The target is nicotinamide riboside kinase 1 from Cacopsylla melanoneura.

Target sequence: MSSSTPPEIETPPTTGSGTKPLCLIVGLSGVTNGGKTTLSNKLAAHYPPGVVEILLLDDYFWTDTNKLDYLQEVKHWDFDKMGALNFDGFYRDVLAKIDKLTTSPNSSPPHILILDGFLLFNEPRLLAVCHLRYDFSLPYEVAKHRRETRFYDPPDVPGYFEAVAWPAYLKHSRDIEALKRQEGIVTIDGTEEGEKIFCRVLNDVECALSGR

Starting binder sequence: ESERRRELEREFRELLRTEELQSLARRYRETGDERYLELFIFILRQFLRKFMRRYRFSEDEYRRFRRFFRRLVAPVVAPYYRDDGFVFIFEFRF

All structures and changes in binding described here were predicted by computation, and none was measured.

## Variant 1

R35L+R93I in the binder was expected to hurt binding badly. R35 had rested against the target's Y70 and W77, with a backbone hydrogen bond to W77, while R93 only grazed target P154. The variant could not be placed reliably on the target. Position 35, with more to lose, seemed the likelier cause.

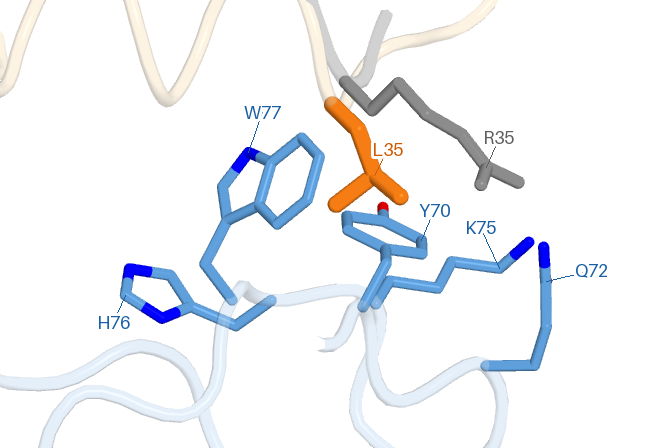
R35L overlaid on the earlier pose near target Y70 and W77, with the old side chain gray, the new one orange and target residues blue. Here and below, any dashes link polar atoms that lie close in one sampled model; the text follows the consensus of the predictions, so the two can differ.

## Variant 2

The predicted effect of E38D+R45D+R53I+R93Y was strongly negative, and no dependable complex emerged. Binder E38 had hydrogen-bonded to target Y70, R45 had lain against target P154, and R53 had formed a salt bridge with target D59. Isoleucine could not keep that bridge, and aspartate at 45 may have been repelled by target D153.

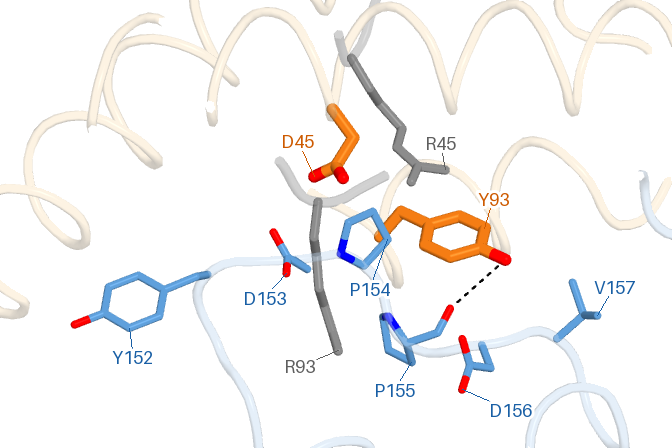
R93Y and R45D beside the target loop from Y152 to V157.

## Variant 3

E20N+R53K was expected to be a weaker binder than the running best, still the starting design. Binder N20 kept the hydrogen bond to target T63 and added one to its backbone. Lysine at 53, however, lost arginine's contacts with target L56 and D59, and binder R63 left target F151. Positive charge alone was apparently insufficient at 53.

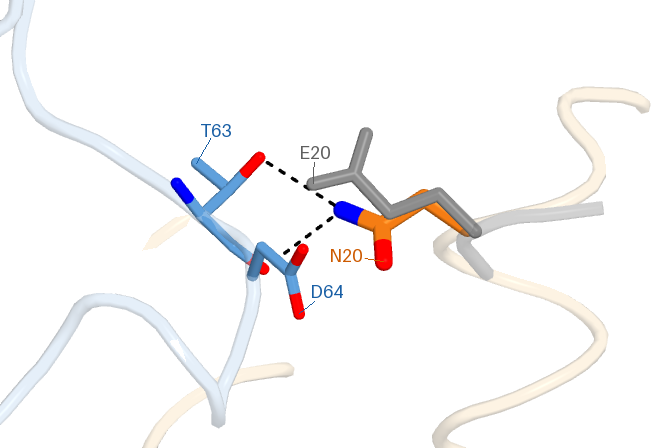
E20N next to target T63 and D64.

## Variant 4

For R35Y+R49F, the predicted effect was sharply negative. The binder's position became uncertain, but phenylalanine could not have replaced R49's salt bridge to target D153. A rigid ring at 35 may also have fitted less well than a flexible chain along target Y70 and W77.

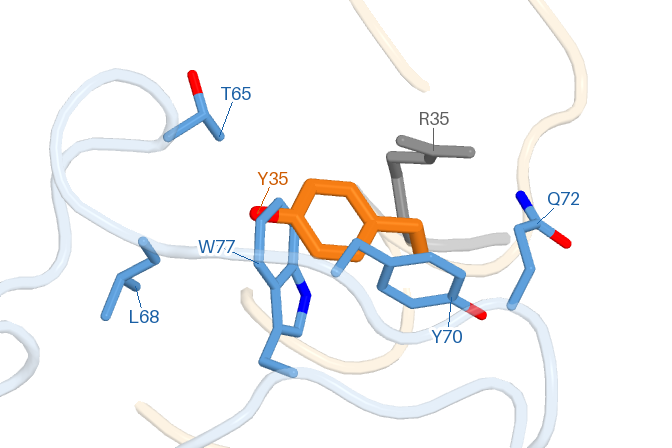
R35Y superimposed on the earlier pose, near target L68, Y70 and W77.

## Variant 5

I43E+R53E+F94N was expected to be a much weaker binder, and it found no convincing placement. Binder I43 had touched target T63, whereas F94 had no lasting contact. Reversing the charge at 53, opposite target D59, probably turned attraction into repulsion.

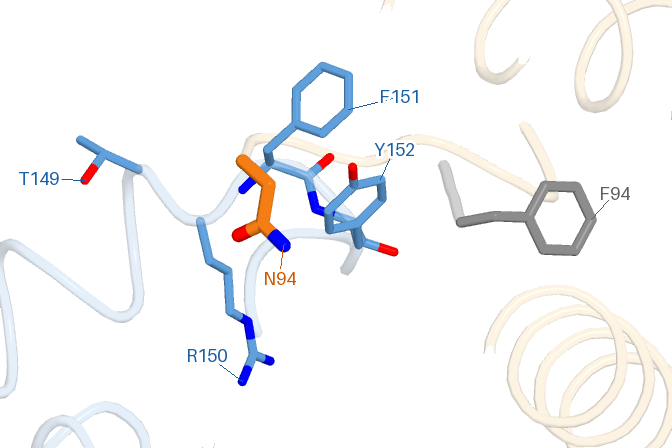
F94N laid onto the earlier pose, beside target T149 to Y152.

## Variant 6

E20R+R53K was expected to hurt severely, leaving the binding geometry unresolved. It differed from the less damaging variant 3 only at binder position 20. Arginine therefore seemed to suit the site beside target T63 less well than asparagine, perhaps because of its length.

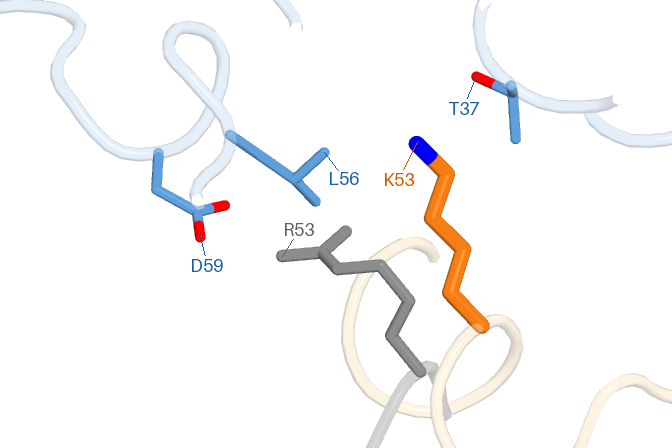
R53K with target T37, L56 and D59.

## Variant 7

L39Y+F42L+R49M+E59Q had a large negative predicted effect, with no trustworthy arrangement of the chains. Binder L39 had nestled against target T63, L68 and W77, and F42 against target F61 and F79. Enlarging one and shrinking the other may have spoiled this largely hydrophobic fit, while R49M removed the charge paired with target D153.

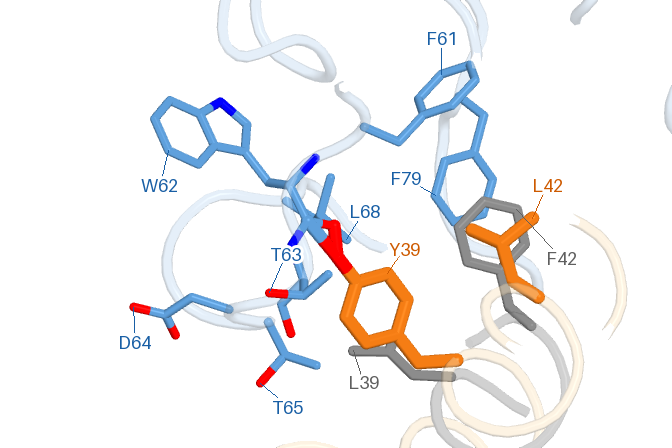
L39Y and F42L among target F61, T63, L68 and F79.

## Variant 8

E38S+R49N+R53K+E59A was expected to hurt. The binder shifted, losing the hydrogen bond from 38 to target Y70, the salt bridges from 49 and 53, and the contact between 59 and target F151. Binder K53 moved onto target T37, and K50 took over the pairing with target D59, evidently without making up the losses.

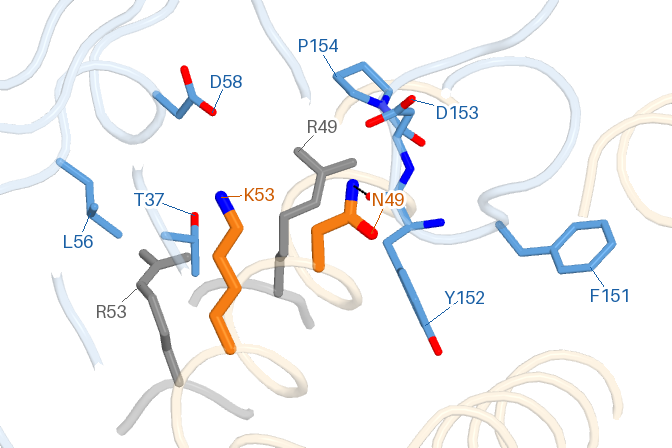
R49N and R53K near target T37, L56 and D153.

## Variant 9

The predicted effect of E38N+I43F+E59D+R93K was negative. There were local gains, as binder N38 reached the backbone of target K75 and F43 reached target F61. But the binder moved, breaking its hydrogen bonds from E20 and R27 to target T63 and T65 and bringing R45 near the like-charged target R147. Those costs plausibly outweighed the gains.

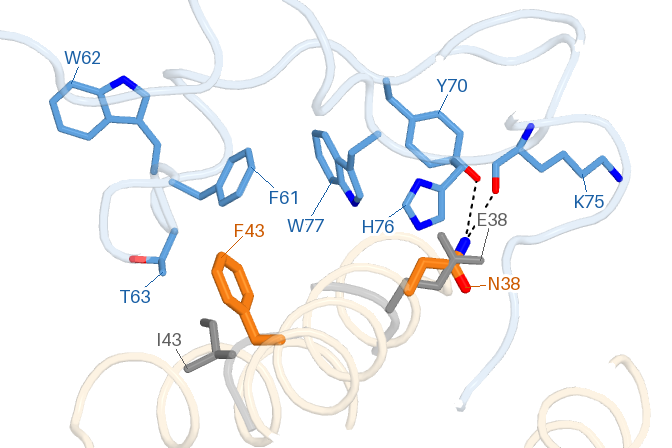
E38N and I43F with target F61, T63, Y70 and K75.

## Variant 10

E20D+R35K was expected to be a stronger binder and became the running best. D20 kept the hydrogen bond to target T63 and packed against it, despite approaching the acidic target D64. K35 preserved arginine's contacts. In the shifted pose, binder L39 traded target T63 for F79 and R45 gained a salt bridge to target D153, while binder Y62 and R63 lost some packing. The benefit may have come from this repositioning.

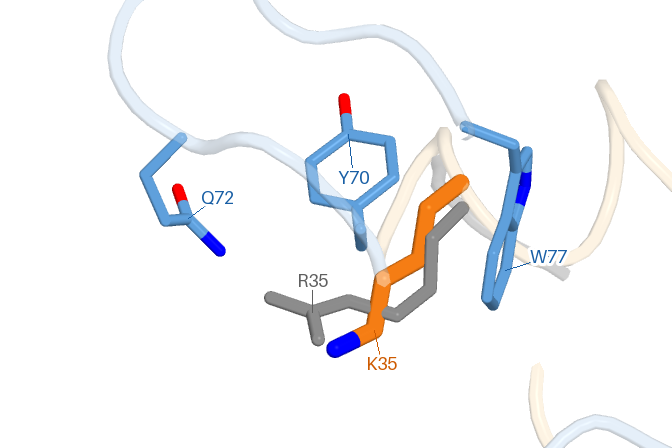
R35K alongside target Y70, Q72 and W77.

## Variant 11

Added to that design, R27L+E38Q+I43N was expected to hurt. Q38 and N43 made hydrogen bonds to the target backbone at K75 and T63, respectively. Leucine lost R27's bond to target T65, however, and the binder moved, pulling D20 off target T63 and L39 off target F79. These losses may have dominated.

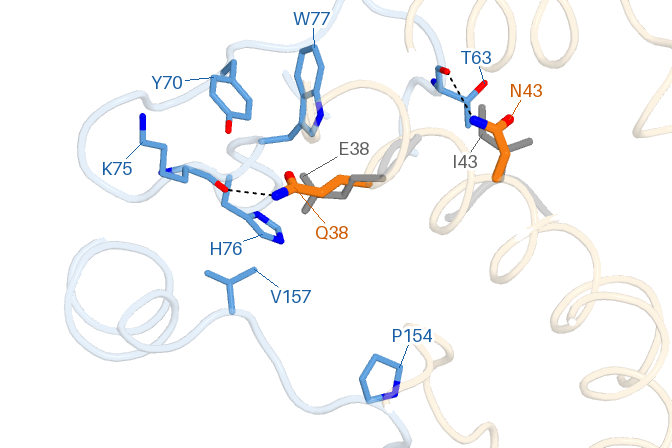
E38Q and I43N near target T63, K75, H76 and W77.

## Variant 12

Y28W+E38Q+I43N+Q46R had a positive predicted effect, and all four substitutions entered the running best. Q38 now bonded to the backbone of both target K75 and W77, and N43 again to that of target T63. R46 gave up glutamine's bond to the target D58 backbone and lay against target F61, while W28 made no persistent contact. Since variant 11 shared E38Q+I43N, the difference lay in keeping R27 or adding Y28W and Q46R.

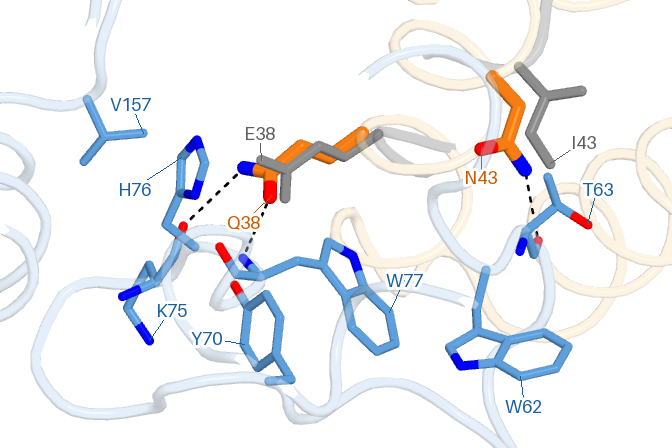
E38Q and I43N with target W62, T63, K75 and W77.

## Variant 13

Q38E+F42L+R53K+E91L was expected to be a far weaker binder than the new running best, and its pose was indeterminate. Glutamate lacked the amide with which Q38 could donate hydrogen bonds to the target backbone. The binder's packing on target F61 and F79 and its bridge to target D59 may also have suffered.

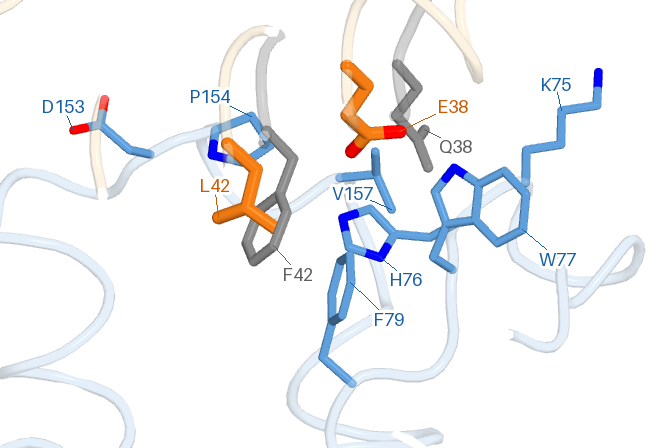
Q38E and F42L near target K75, W77 and F79.

## Variant 14

K35F+Q38F+R93F was expected to hurt greatly, and no credible complex was obtained. Phenylalanine could not reproduce Q38's side-chain hydrogen bonds, and two new rings may have crowded the target surface around Y70, H76 and W77.

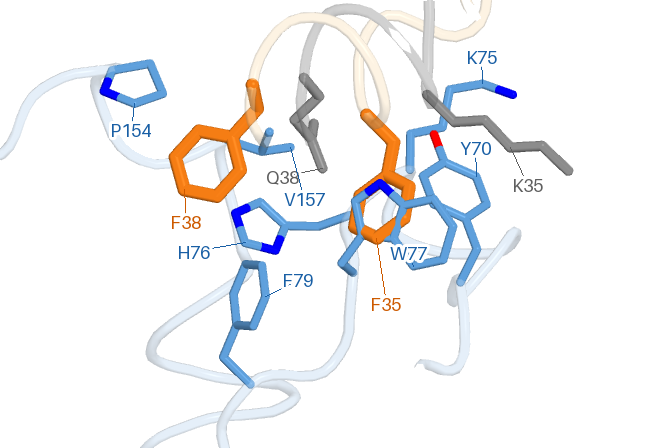
Q38F and K35F placed on the earlier pose, by target Y70, H76 and W77.

## Variant 15

L24T+R27L+F42I was expected to help and was carried forward. Binder I42 kept target F79 but let go of F61, T24 remained marginal, and L27 gave up the hydrogen bond to target T65. Meanwhile binder Y36 gained contact with target W77, and R46 with target F79. The smaller residue at 42 may have let its neighbours settle in, though it was never tested alone.

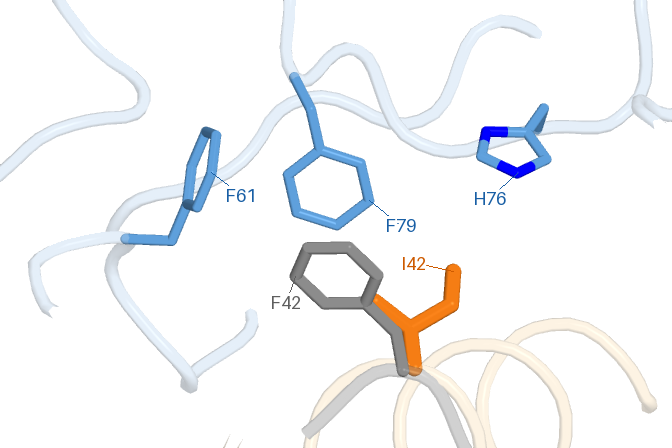
F42I beside target F61, H76 and F79.

## The resulting design

Variant 15 was the best overall and was expected to be a much stronger binder than the start. It carried E20D+L24T+R27L+Y28W+R35K+E38Q+F42I+I43N+Q46R.

Final sequence: ESERRRELEREFRELLRTEDLQSTARLWRETGDEKYLQLFIINLRRFLRKFMRRYRFSEDEYRRFRRFFRRLVAPVVAPYYRDDGFVFIFEFRF

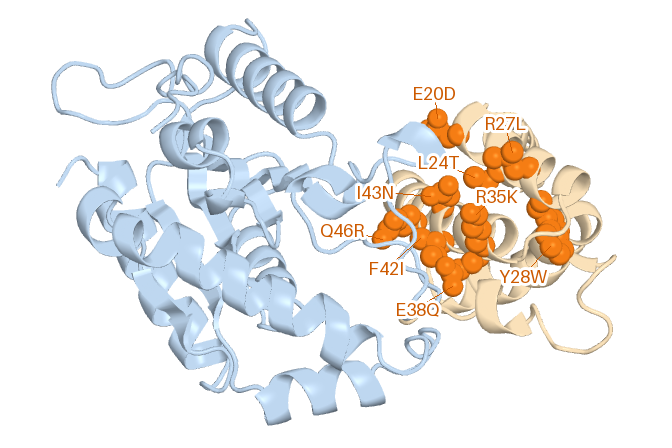
The final complex, with the target pale blue, the binder pale orange and side chains that differ from the start as orange spheres.

The predictions favored an interface carried mainly by the binder's third helix, lying across target loops. Because substitutions always came in groups, the preferences at single positions are inferences. The target's hydrophobic surface of F61, L68, Y70, W77 and F79 was best met by lysine at 35, tyrosine at 36, aliphatic L39 and I42, and the long side chain of R46. Amides at binder positions 38 and 43 could bond to the target backbone, and a short aspartate at 20 suited target T63. Arginines at 45 and 49 paired with target D153, and another at 53 with target D59.

The predictions disfavored every variant that replaced one of those three arginines, even with lysine at 53. They also argued against leucine or an aromatic ring at binder position 35, arginine at 20, leucine at 42, and exchanging Q38 for an acid or a ring.